Interviewer: The target is a four-helix bundle copper-binding protein from Nitrososphaerota: MSSTSNPTATLHNPKYVECIEACNHCANACEYCATLCSREEDVKMLLKCIELCEYCADVCRISSKYMSKDSHYAQAICETCAKVCDACAKECESHTNMDHCQQCAQACRQCAEECRKMSR

The starting antibody Fv, numbered sequentially along each chain, is: VH: QVQLVQSGGEVKKPGASVKVSCKASGYTDDILTLSWVRQAPGQGLEWMGWINSYRNFSKYAQKVQGRVSMTIDTHTSTANMELRSLRSDDTAVYYCAKPSRGYGGSSKNRGKDVWGQGTTVTVSS VL: DVVMTQSPLSLPVTLGQPASISCRSSQSLVDKDGNNWLSWFQQRPGQSPRRLIYKASNRVSGVPDRFSGSGSGTDFTLKISRVEAEDVGVYYCMQSLQEPRTFGGGTKVEIK

Predicted complex (target, then binder):
Amino acid sequence: MSSTSNPTATLHNPKYVECIEACNHCANACEYCATLCSREEDVKMLLKCIELCEYCADVCRISSKYMSKDSHYAQAICETCAKVCDACAKECESHTNMDHCQQCAQACRQCAEECRKMSR
Amino acid sequence: QVQLVQSGGEVKKPGASVKVSCKASGYTDDILTLSWVRQAPGQGLEWMGWINSYRNFSKYAQKVQGRVSMTIDTHTSTANMELRSLRSDDTAVYYCAKPSRGYGGSSKNRGKDVWGQGTTVTVSS
Amino acid sequence: DVVMTQSPLSLPVTLGQPASISCRSSQSLVDKDGNNWLSWFQQRPGQSPRRLIYKASNRVSGVPDRFSGSGSGTDFTLKISRVEAEDVGVYYCMQSLQEPRTFGGGTKVEIK
């Protein structure tokens, strides 16, 4: 992850550093993917993708927040986050002609895997 | 199939405004996006702009920026293009068009456009 | 704005013979993934334009296979392998990589 090569140390809860980074990355990727999808000429074919990306961004941000707060509920929210990220990734993957959807799906799959590690 | 039917031709004086309407018909549901293209007499095609009504994203050609407004009423499947402060060089046939990109797999309509029949706007100096 | 230049402006052809139309853009039309955002349109006399080719070489559904597109970057070609009477009209290239989308000046195809 880019944070380990950053000359300025990034302050993350050390219990969850990989998962926090994955969630932050995924949230940003989903927001931009939804934005690009909303501007496509064929936006009607992308409505479900937009919806799932926005849900995924929301849950990833909440997960990052709970992990940063060292919340007792961090594992529970990450469990939900993994499910939402998988659903978002599946939808984004179906849009094979859209590079931003494919990149977003990769971020979602990585995030889901980190979140599943939290639930084990 | 979607068909695009445009309003009738108009004759305007310089400085006036014109509103060209474009109605989608057929068994296909609402349109969300639409492009406008014009063609001056004896000349080529000129893109005017594009409206995406999903989250109100639009882009207009710089030549008409500030004078043009495009809307889609999704309930009536009717688009409008208004061009204000008309000049003689705005005389043209105005077309609405809906491209069908057909992404995510094969489609018998991939790449097909639907175009309106054109609306002649004449600006008499 | 990206300037699109077509040649020739007028192309008289004999029925059954090939025709070739050239289009040049002032900027590369290749995106980061290697796609060329160039389309070809046909406008028959008295009719609205229709798209024949998208992404430089992909034929739109229902377009006869005698139409083919080729080229990359800044130089593109539309070919009609055997011209038929129904191919009379004006052909336009259009780029859609950069806003605003811009058309070439057109090539009028006529039967000799």
């Amino acid at each position: 992850m880019s944070s380990t090569s950053n000359p300025t140390a990034t302050l993350h809860n050390p219990k969850y550093v990989e998962c926090i980074e994955a969630c932050n990355h995924c949230a940003n990727a989903c927001e931009y993917c939804a934005t690009l999808c909303s501007r496509e000429e064929d936006v009607k074919m992308l409505l479900k993708c937009i919806e799932l990306c926005e849900y995924c961004a929301d849950v990833c941000r909440i997960s990052s927040k709970y992990m940063s707060k060292d919340s007792h509920y961090a594992q529970a929210i990450c469990e939900t986050c993994a499910k939402v990220c998988d659903a978002c990734a599946k939808e984004c993957e179906s849009h094979t002609n859209m590079d931003h959807c494919q990149q977003c799906a990769q971020a979602c799959r990585q995030c889901a895997e980190e979140c599943r590690k939290m639930s084990r | 199939q979607v068909q695009l039917v445009q309003s009738g031709g108009e004759v305007k004086k310089p400085g006036a405004s014109v509103k060209v309407s474009c109605k989608a018909s057929g068994y296909t549901d609402d349109i969300l996006t639409l492009s406008w293209v014009r063609q001056a007499p004896g000349q080529g095609l000129e893109w005017m702009g594009w409206i995406n009504s999903y989250r109100n994203f639009s882009k207009y050609a710089q030549k008409v920026q500030g004078r043009v407004s495009m809307t889609i009423d999704t309930h009536t499947s009717t688009a409008n293009m208004e061009l204000r402060s008309l000049r003689s060089d705005d005389t043209a046939v105005y077309y609405c068009a809906k491209p069908s990109r057909g992404y995510g797999g094969s489609s018998k309509n991939r790449g097909k456009d639907v175009w309106g029949q054109g609306t002649t706007v004449t600006v008499s100096s | 704005d990206v300037v699109m230049t077509q040649s020739p402006l007028s192309l008289p052809v004999t029925l059954g013979q090939p025709a070739s139309i050239s289009c040049r853009s002032s900027q590369s039309l290749v995106d980061k993934d290697g796609n060329n955002w160039l389309s070809w349109f046909q406008q028959r006399p008295g009719q609205s334009p229709r798209r024949l080719i998208y992404k430089a070489s992909n034929r739109v559904s229902g377009v006869p296979d005698r139409f083919s597109g080729s080229g990359s970057g800044t130089d593109f070609t539309l070919k009609i392998s055997r011209v038929e009477a129904e191919d009379v009209g004006v052909y336009y290239c259009m780029q859609s990589l950069q806003e605003p989308r811009t058309f070439g000046g057109g090539t009028k195809v006529e039967i000799k």

Designer: Nothing here is measured; every structure and every effect on binding is a model's prediction.

Interviewer: How does predicted affinity change with heavy D29->A/heavy N52->S?

Designer: It falls. These mutations remove a charge from CDR-H1 and shorten a polar side chain in CDR-H2. Neither this variant nor the starting design docks convincingly, so contacts can't explain the drop.

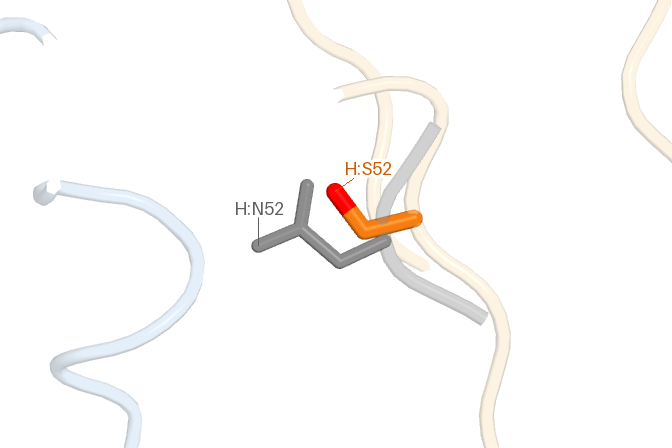
Heavy N52->S, with the old binder overlaid on the new pose, old side chain gray and new orange; target residues, blue in close-ups, are too distant to appear. These views use one predicted model apiece and draw its polar contacts as dashes; the discussion ignores those that don't recur across predictions.

Interviewer: True or false: heavy Y54->R changes binding very little.

Designer: False; predicted binding deteriorates. A CDR-H2 aromatic ring gives way to a flexible, positive side chain, but the placement remains too uncertain to say why that hurts.

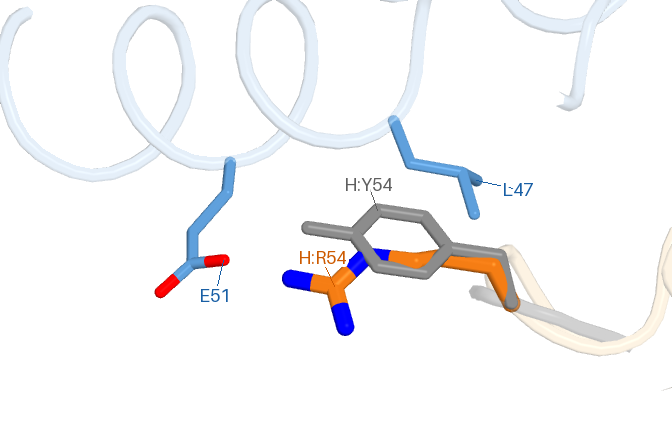
Heavy Y54->R near target L47 and E51, with the old binder overlaid on the new pose.

Interviewer: Would heavy N52->F bind more weakly or more strongly?

Designer: More weakly, by prediction. Phenylalanine adds bulk and gives up asparagine's ability to hydrogen-bond, though there is still no reliable pose to interpret.

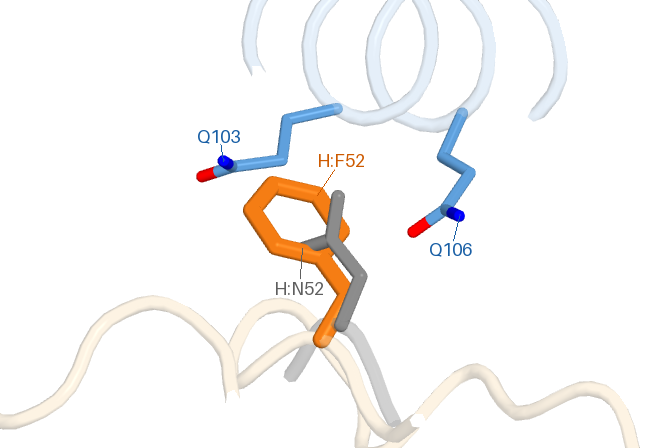
Heavy N52->F near target Q103 and Q106, with the old binder overlaid on the new pose.

Interviewer: Is heavy T33->Q/light D33->Y an upgrade?

Designer: More of a sidegrade in predicted binding. Larger side chains in CDR-H1 and CDR-L1 leave the docking unresolved, and the starting sequence remains the working design.

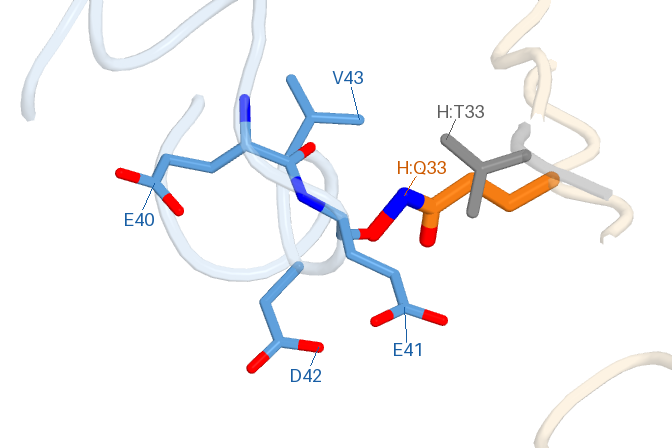
Heavy T33->Q with target E40, E41, D42 and V43.

Interviewer: Should I prioritize heavy R110->Y?

Designer: Yes; predicted binding rises, and this becomes the working design. The antibody now takes a credible pose, yet heavy Y110 makes no consistent contact with the target. Replacing a positive charge with a ring may help indirectly, perhaps by changing how CDR-H3 sits.

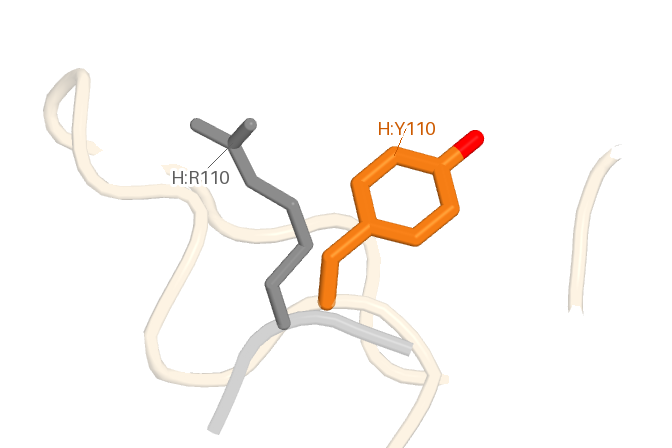
Heavy R110->Y, with the old binder overlaid on the new pose and no target residue close enough to draw.

Interviewer: What's the binding verdict on heavy L32->F/heavy N52->Q?

Designer: Unfavorable: predicted binding is much weaker, and the pose becomes unreliable. In the working design, heavy L32 rests against target K44, while heavy N52 hydrogen-bonds to the backbone of target S38 and E40 and touches V43. Backbone bonds demand precise reach, so glutamine may be too long, but the bulkier phenylalanine could also be responsible.

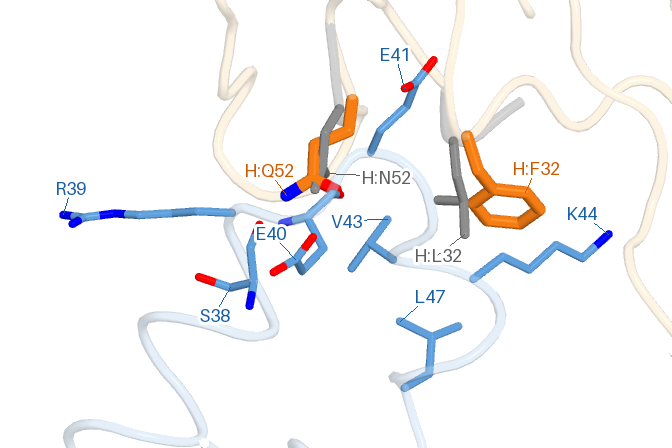
Heavy L32->F/heavy N52->Q overlaid on the earlier pose, with target S38 through E41, V43, K44 and L47.

Interviewer: What happens to predicted affinity with heavy Y54->H/heavy F57->K?

Designer: It falls sharply, and no dependable pose survives. Heavy Y54 lies across target S38, V43, L47 and I50, a largely hydrophobic patch, and heavy F57 leans on target R39. Histidine offers a smaller, more polar ring, while lysine would bring a positive charge toward arginine. Either could account for the loss.

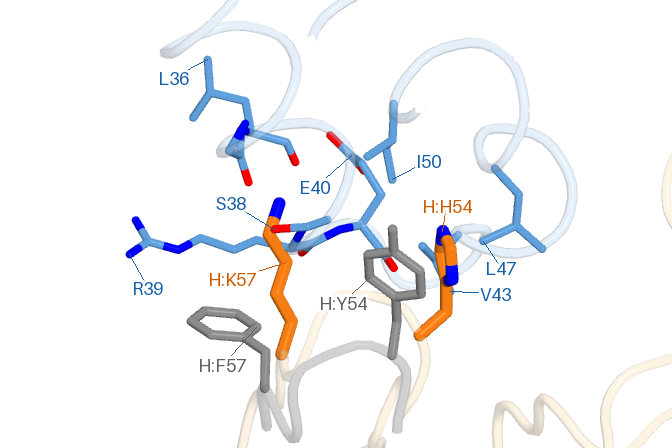
Heavy Y54->H/heavy F57->K overlaid on the earlier pose, with target residues including R39, V43, L47 and I50.

Interviewer: True or false: heavy N109->D/light E99->Y changes binding very little.

Designer: False; predicted binding improves, and both mutations join the working design. Light E99 in CDR-L3 sat close to target E41, negative beside negative, whereas tyrosine hydrogen-bonds to it. Heavy W50 also gains a hydrogen bond to that glutamate as heavy S35 loses one. Relieving repulsion is a plausible explanation, although heavy position 109, which holds no lasting contact before or after, might contribute indirectly.

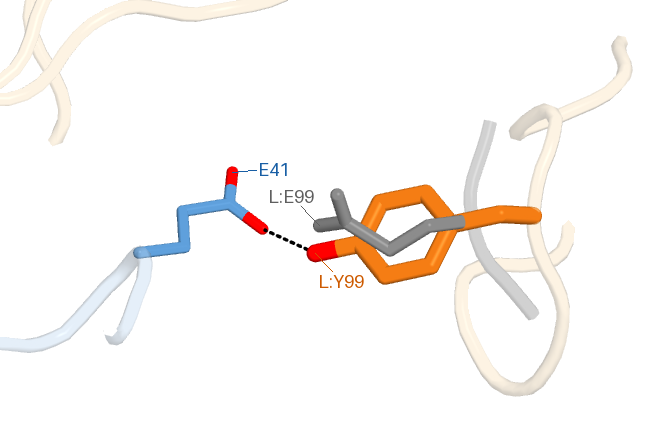
Light E99->Y with target E41.

Interviewer: Would heavy F57->L/light R101->K be weaker or stronger?

Designer: Much weaker, the model predicts, with the docking uncertain again. Heavy F57 was against target R39, and light R101 formed a salt bridge with target E41. Leucine stays hydrophobic but lacks a flat ring; lysine stays positive but lacks arginine's broad hydrogen-bonding tip. Shape may matter at either position, and this pair can't tell us which.

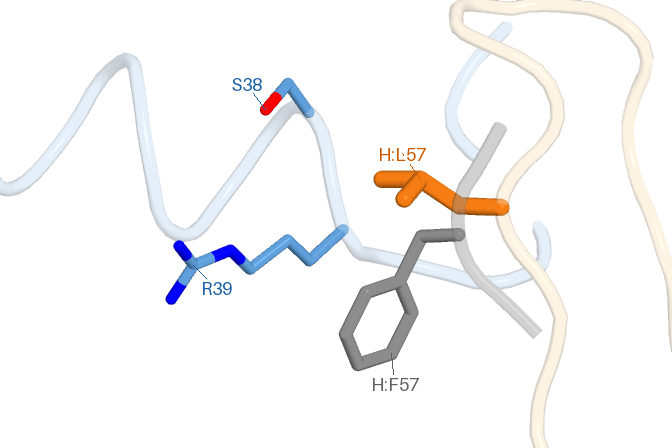
Heavy F57->L with target S38 and R39.

Interviewer: Is heavy T33->A/heavy Y54->N an upgrade?

Designer: No, a large predicted downgrade that leaves no trustworthy pose. Heavy T33 touches target E41 and hydrogen-bonds to its backbone, and alanine lacks the hydroxyl for such a bond. Asparagine would cover little of the hydrophobic patch beneath heavy Y54. Both losses could matter.

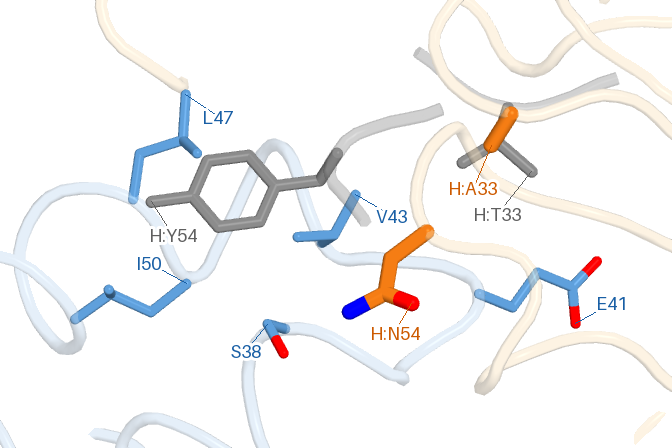
Heavy T33->A/heavy Y54->N overlaid on the earlier pose, with target S38, E41, V43, L47 and I50.

Interviewer: Should I prioritize light K32->R?

Designer: There's no particular reason to; predicted binding is about the same. In CDR-L1, lysine forms a salt bridge with target D99 and rests against N97. Arginine keeps the bridge but drops the N97 contact, so either positive side chain seems adequate here. The working design keeps lysine.

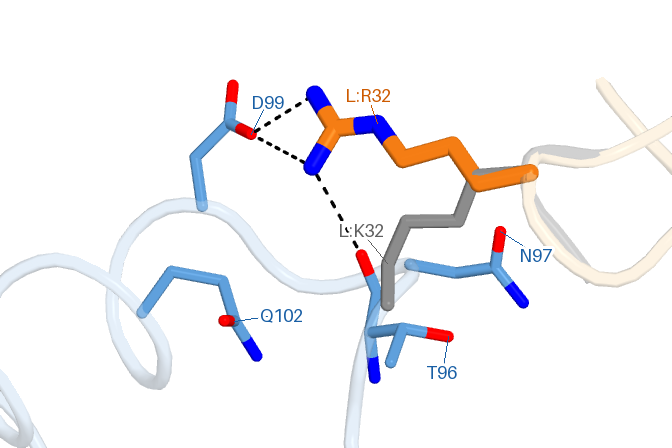
Light K32->R near target T96, N97, D99 and Q102, with the old binder overlaid on the new pose.

Interviewer: What's the verdict on light D33->N?

Designer: Indifferent: no real predicted change, so it isn't adopted. Aspartate hydrogen-bonds to target T96. Asparagine keeps that bond, adds bonds to the T96 backbone and N97, and nestles against T96. Meanwhile, light Y99 loses its bond to target E41, which may offset the local gains.

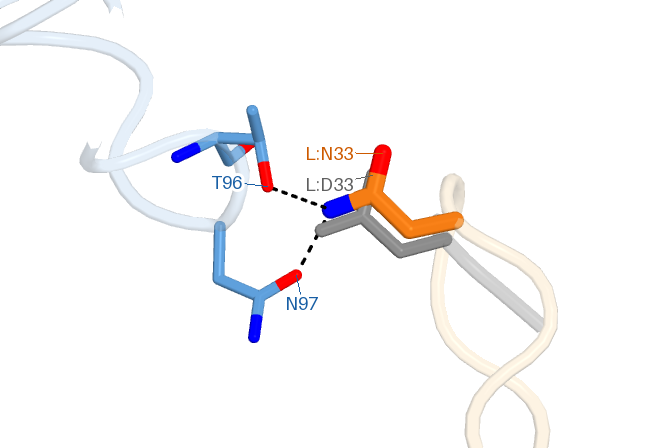
Light D33->N with target T96 and N97.

Interviewer: How does predicted affinity respond to heavy R101->S?

Designer: It holds steady. This CDR-H3 arginine forms a salt bridge with target D42 and lies against D42 and M45; serine touches target K44 instead. The bridge appears dispensable, perhaps because exposed charges are nearly as well satisfied by water. With nothing gained, arginine stays.

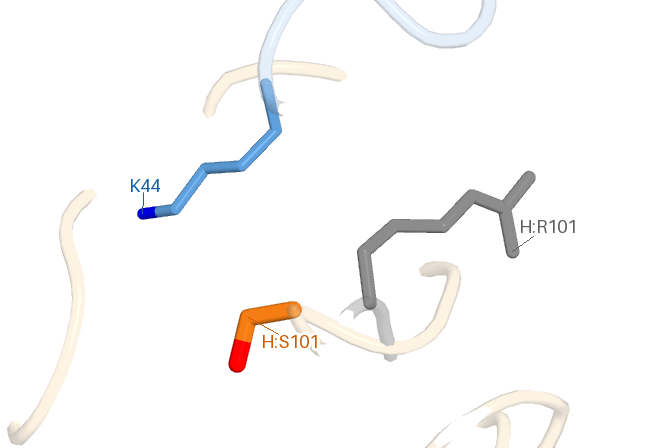
Heavy R101->S near target K44, with the old binder overlaid on the new pose.

Interviewer: True or false: heavy P99->L/light K32->R changes binding very little.

Designer: False; predicted binding improves, and this becomes the working design. Light R32 keeps the salt bridge to target D99, hydrogen-bonds to the T96 backbone, and uses its own backbone to bond with N97. Heavy position 99 has no persistent target contact either way, but its surroundings rearrange. Heavy Y103 now meets target D42 and hydrogen-bonds to H95, and heavy I31 reaches target L47. Heavy K98 no longer sits near the like charge of target K44, while heavy L32 loses its K44 contact and heavy W50 its bond to E41.

Since light K32->R alone made little difference, the gain seems to need heavy P99->L, alone or in combination. Removing proline's backbone constraint may let CDR-H3 settle differently.

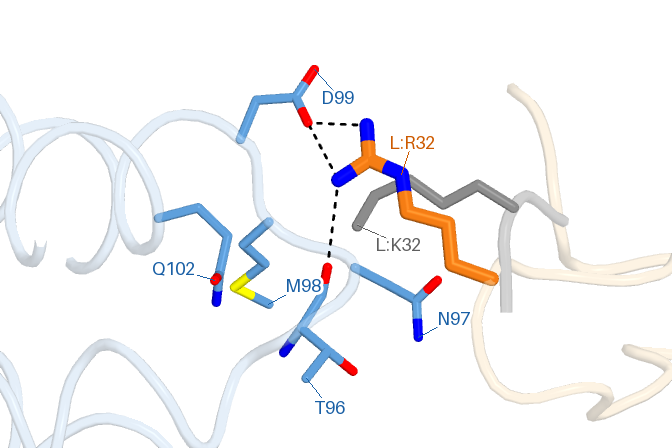
Light K32->R with target T96, N97, M98, D99 and Q102.

Interviewer: Would heavy I31->K/light D31->T bind more weakly or more strongly?

Designer: More weakly, according to the prediction. Heavy I31 contacts target K44 and L47; lysine keeps only L47, possibly because the positive charges repel. Light T31 retains aspartate's hydrogen bond to target N97 but not its close packing, and light R32 loses its backbone bond there. Either mutation could be costly, so neither is kept.

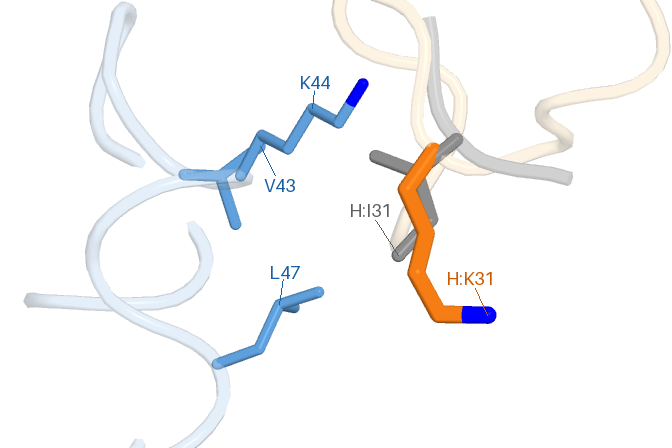
Heavy I31->K with target V43, K44 and L47.

Interviewer: Is heavy D29->F/light R32->I an upgrade?

Designer: No, a large downgrade in predicted binding. Heavy D29 formed a salt bridge with target K44, which phenylalanine only grazes. Light I32 gives up arginine's bridge to target D99 and the hydrogen bonds to T96 and N97. The antibody shifts: heavy L32 picks up target V43, K44 and L47, but heavy I31 leaves L47, and heavy N52 loses V43 and its bond to the E40 backbone. The new packing apparently can't make up for those losses, though the blame can't be assigned to one mutation.

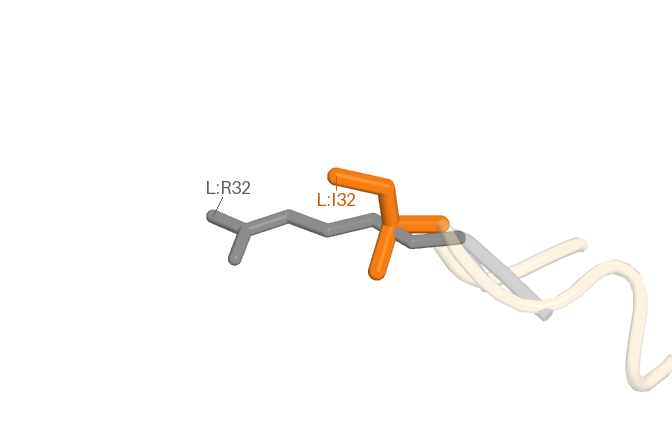
Light R32->I, with the old binder overlaid on the new pose and no target residue close enough to draw.

Interviewer: Which design comes out best overall?

Designer: The one carrying heavy P99->L/heavy N109->D/heavy R110->Y/light K32->R/light E99->Y. It is predicted to bind far better than the start, with moderate confidence in its interface.

Its sequence is: VH: QVQLVQSGGEVKKPGASVKVSCKASGYTDDILTLSWVRQAPGQGLEWMGWINSYRNFSKYAQKVQGRVSMTIDTHTSTANMELRSLRSDDTAVYYCAKLSRGYGGSSKDYGKDVWGQGTTVTVSS VL: DVVMTQSPLSLPVTLGQPASISCRSSQSLVDRDGNNWLSWFQQRPGQSPRRLIYKASNRVSGVPDRFSGSGSGTDFTLKISRVEAEDVGVYYCMQSLQYPRTFGGGTKVEIK

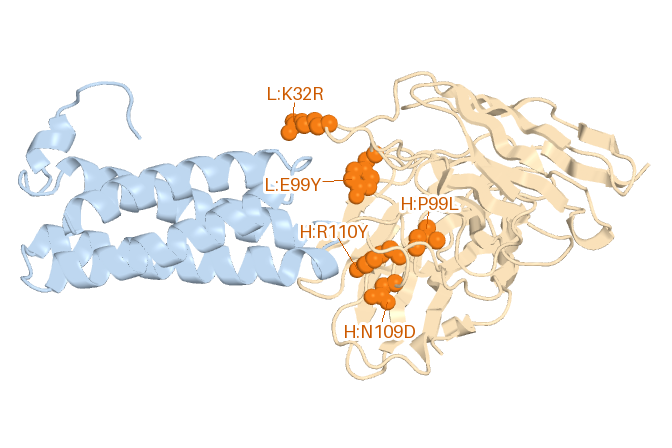
The final complex, with the target pale blue, the binder pale orange and side chains that differ from the start as orange spheres.

Interviewer: What does this target want from a binder?

Designer: The predictions favor positive and hydrogen-bonding partners around target E41: light R101, light Y99 and heavy T33, with heavy W50 alongside. They favor an aromatic heavy Y54 over target V43, L47 and I50, a hydrophobic heavy I31 against L47, and a ring at heavy F57 beside target R39. A compact, polar heavy N52 suits the nearby backbone.

Complementary charges pair heavy D29 with target K44, heavy R55 with E54, and light R32 with D99. Polar light D31 and D33 engage the target's T96 and N97 loop, and heavy Y103 reaches H95. CDR-H3 positions outside the contact surface also appear to matter, with tyrosine favored at heavy 110 and probably leucine at heavy 99.

The predictions argue against like charges near target E41 or K44, shrinking the CDR-H2 aromatics, resizing heavy N52, and trading the charged residues at heavy 29 and light 32 for hydrophobic ones. Most of those warnings rest on paired mutations, so they are less certain for any single position.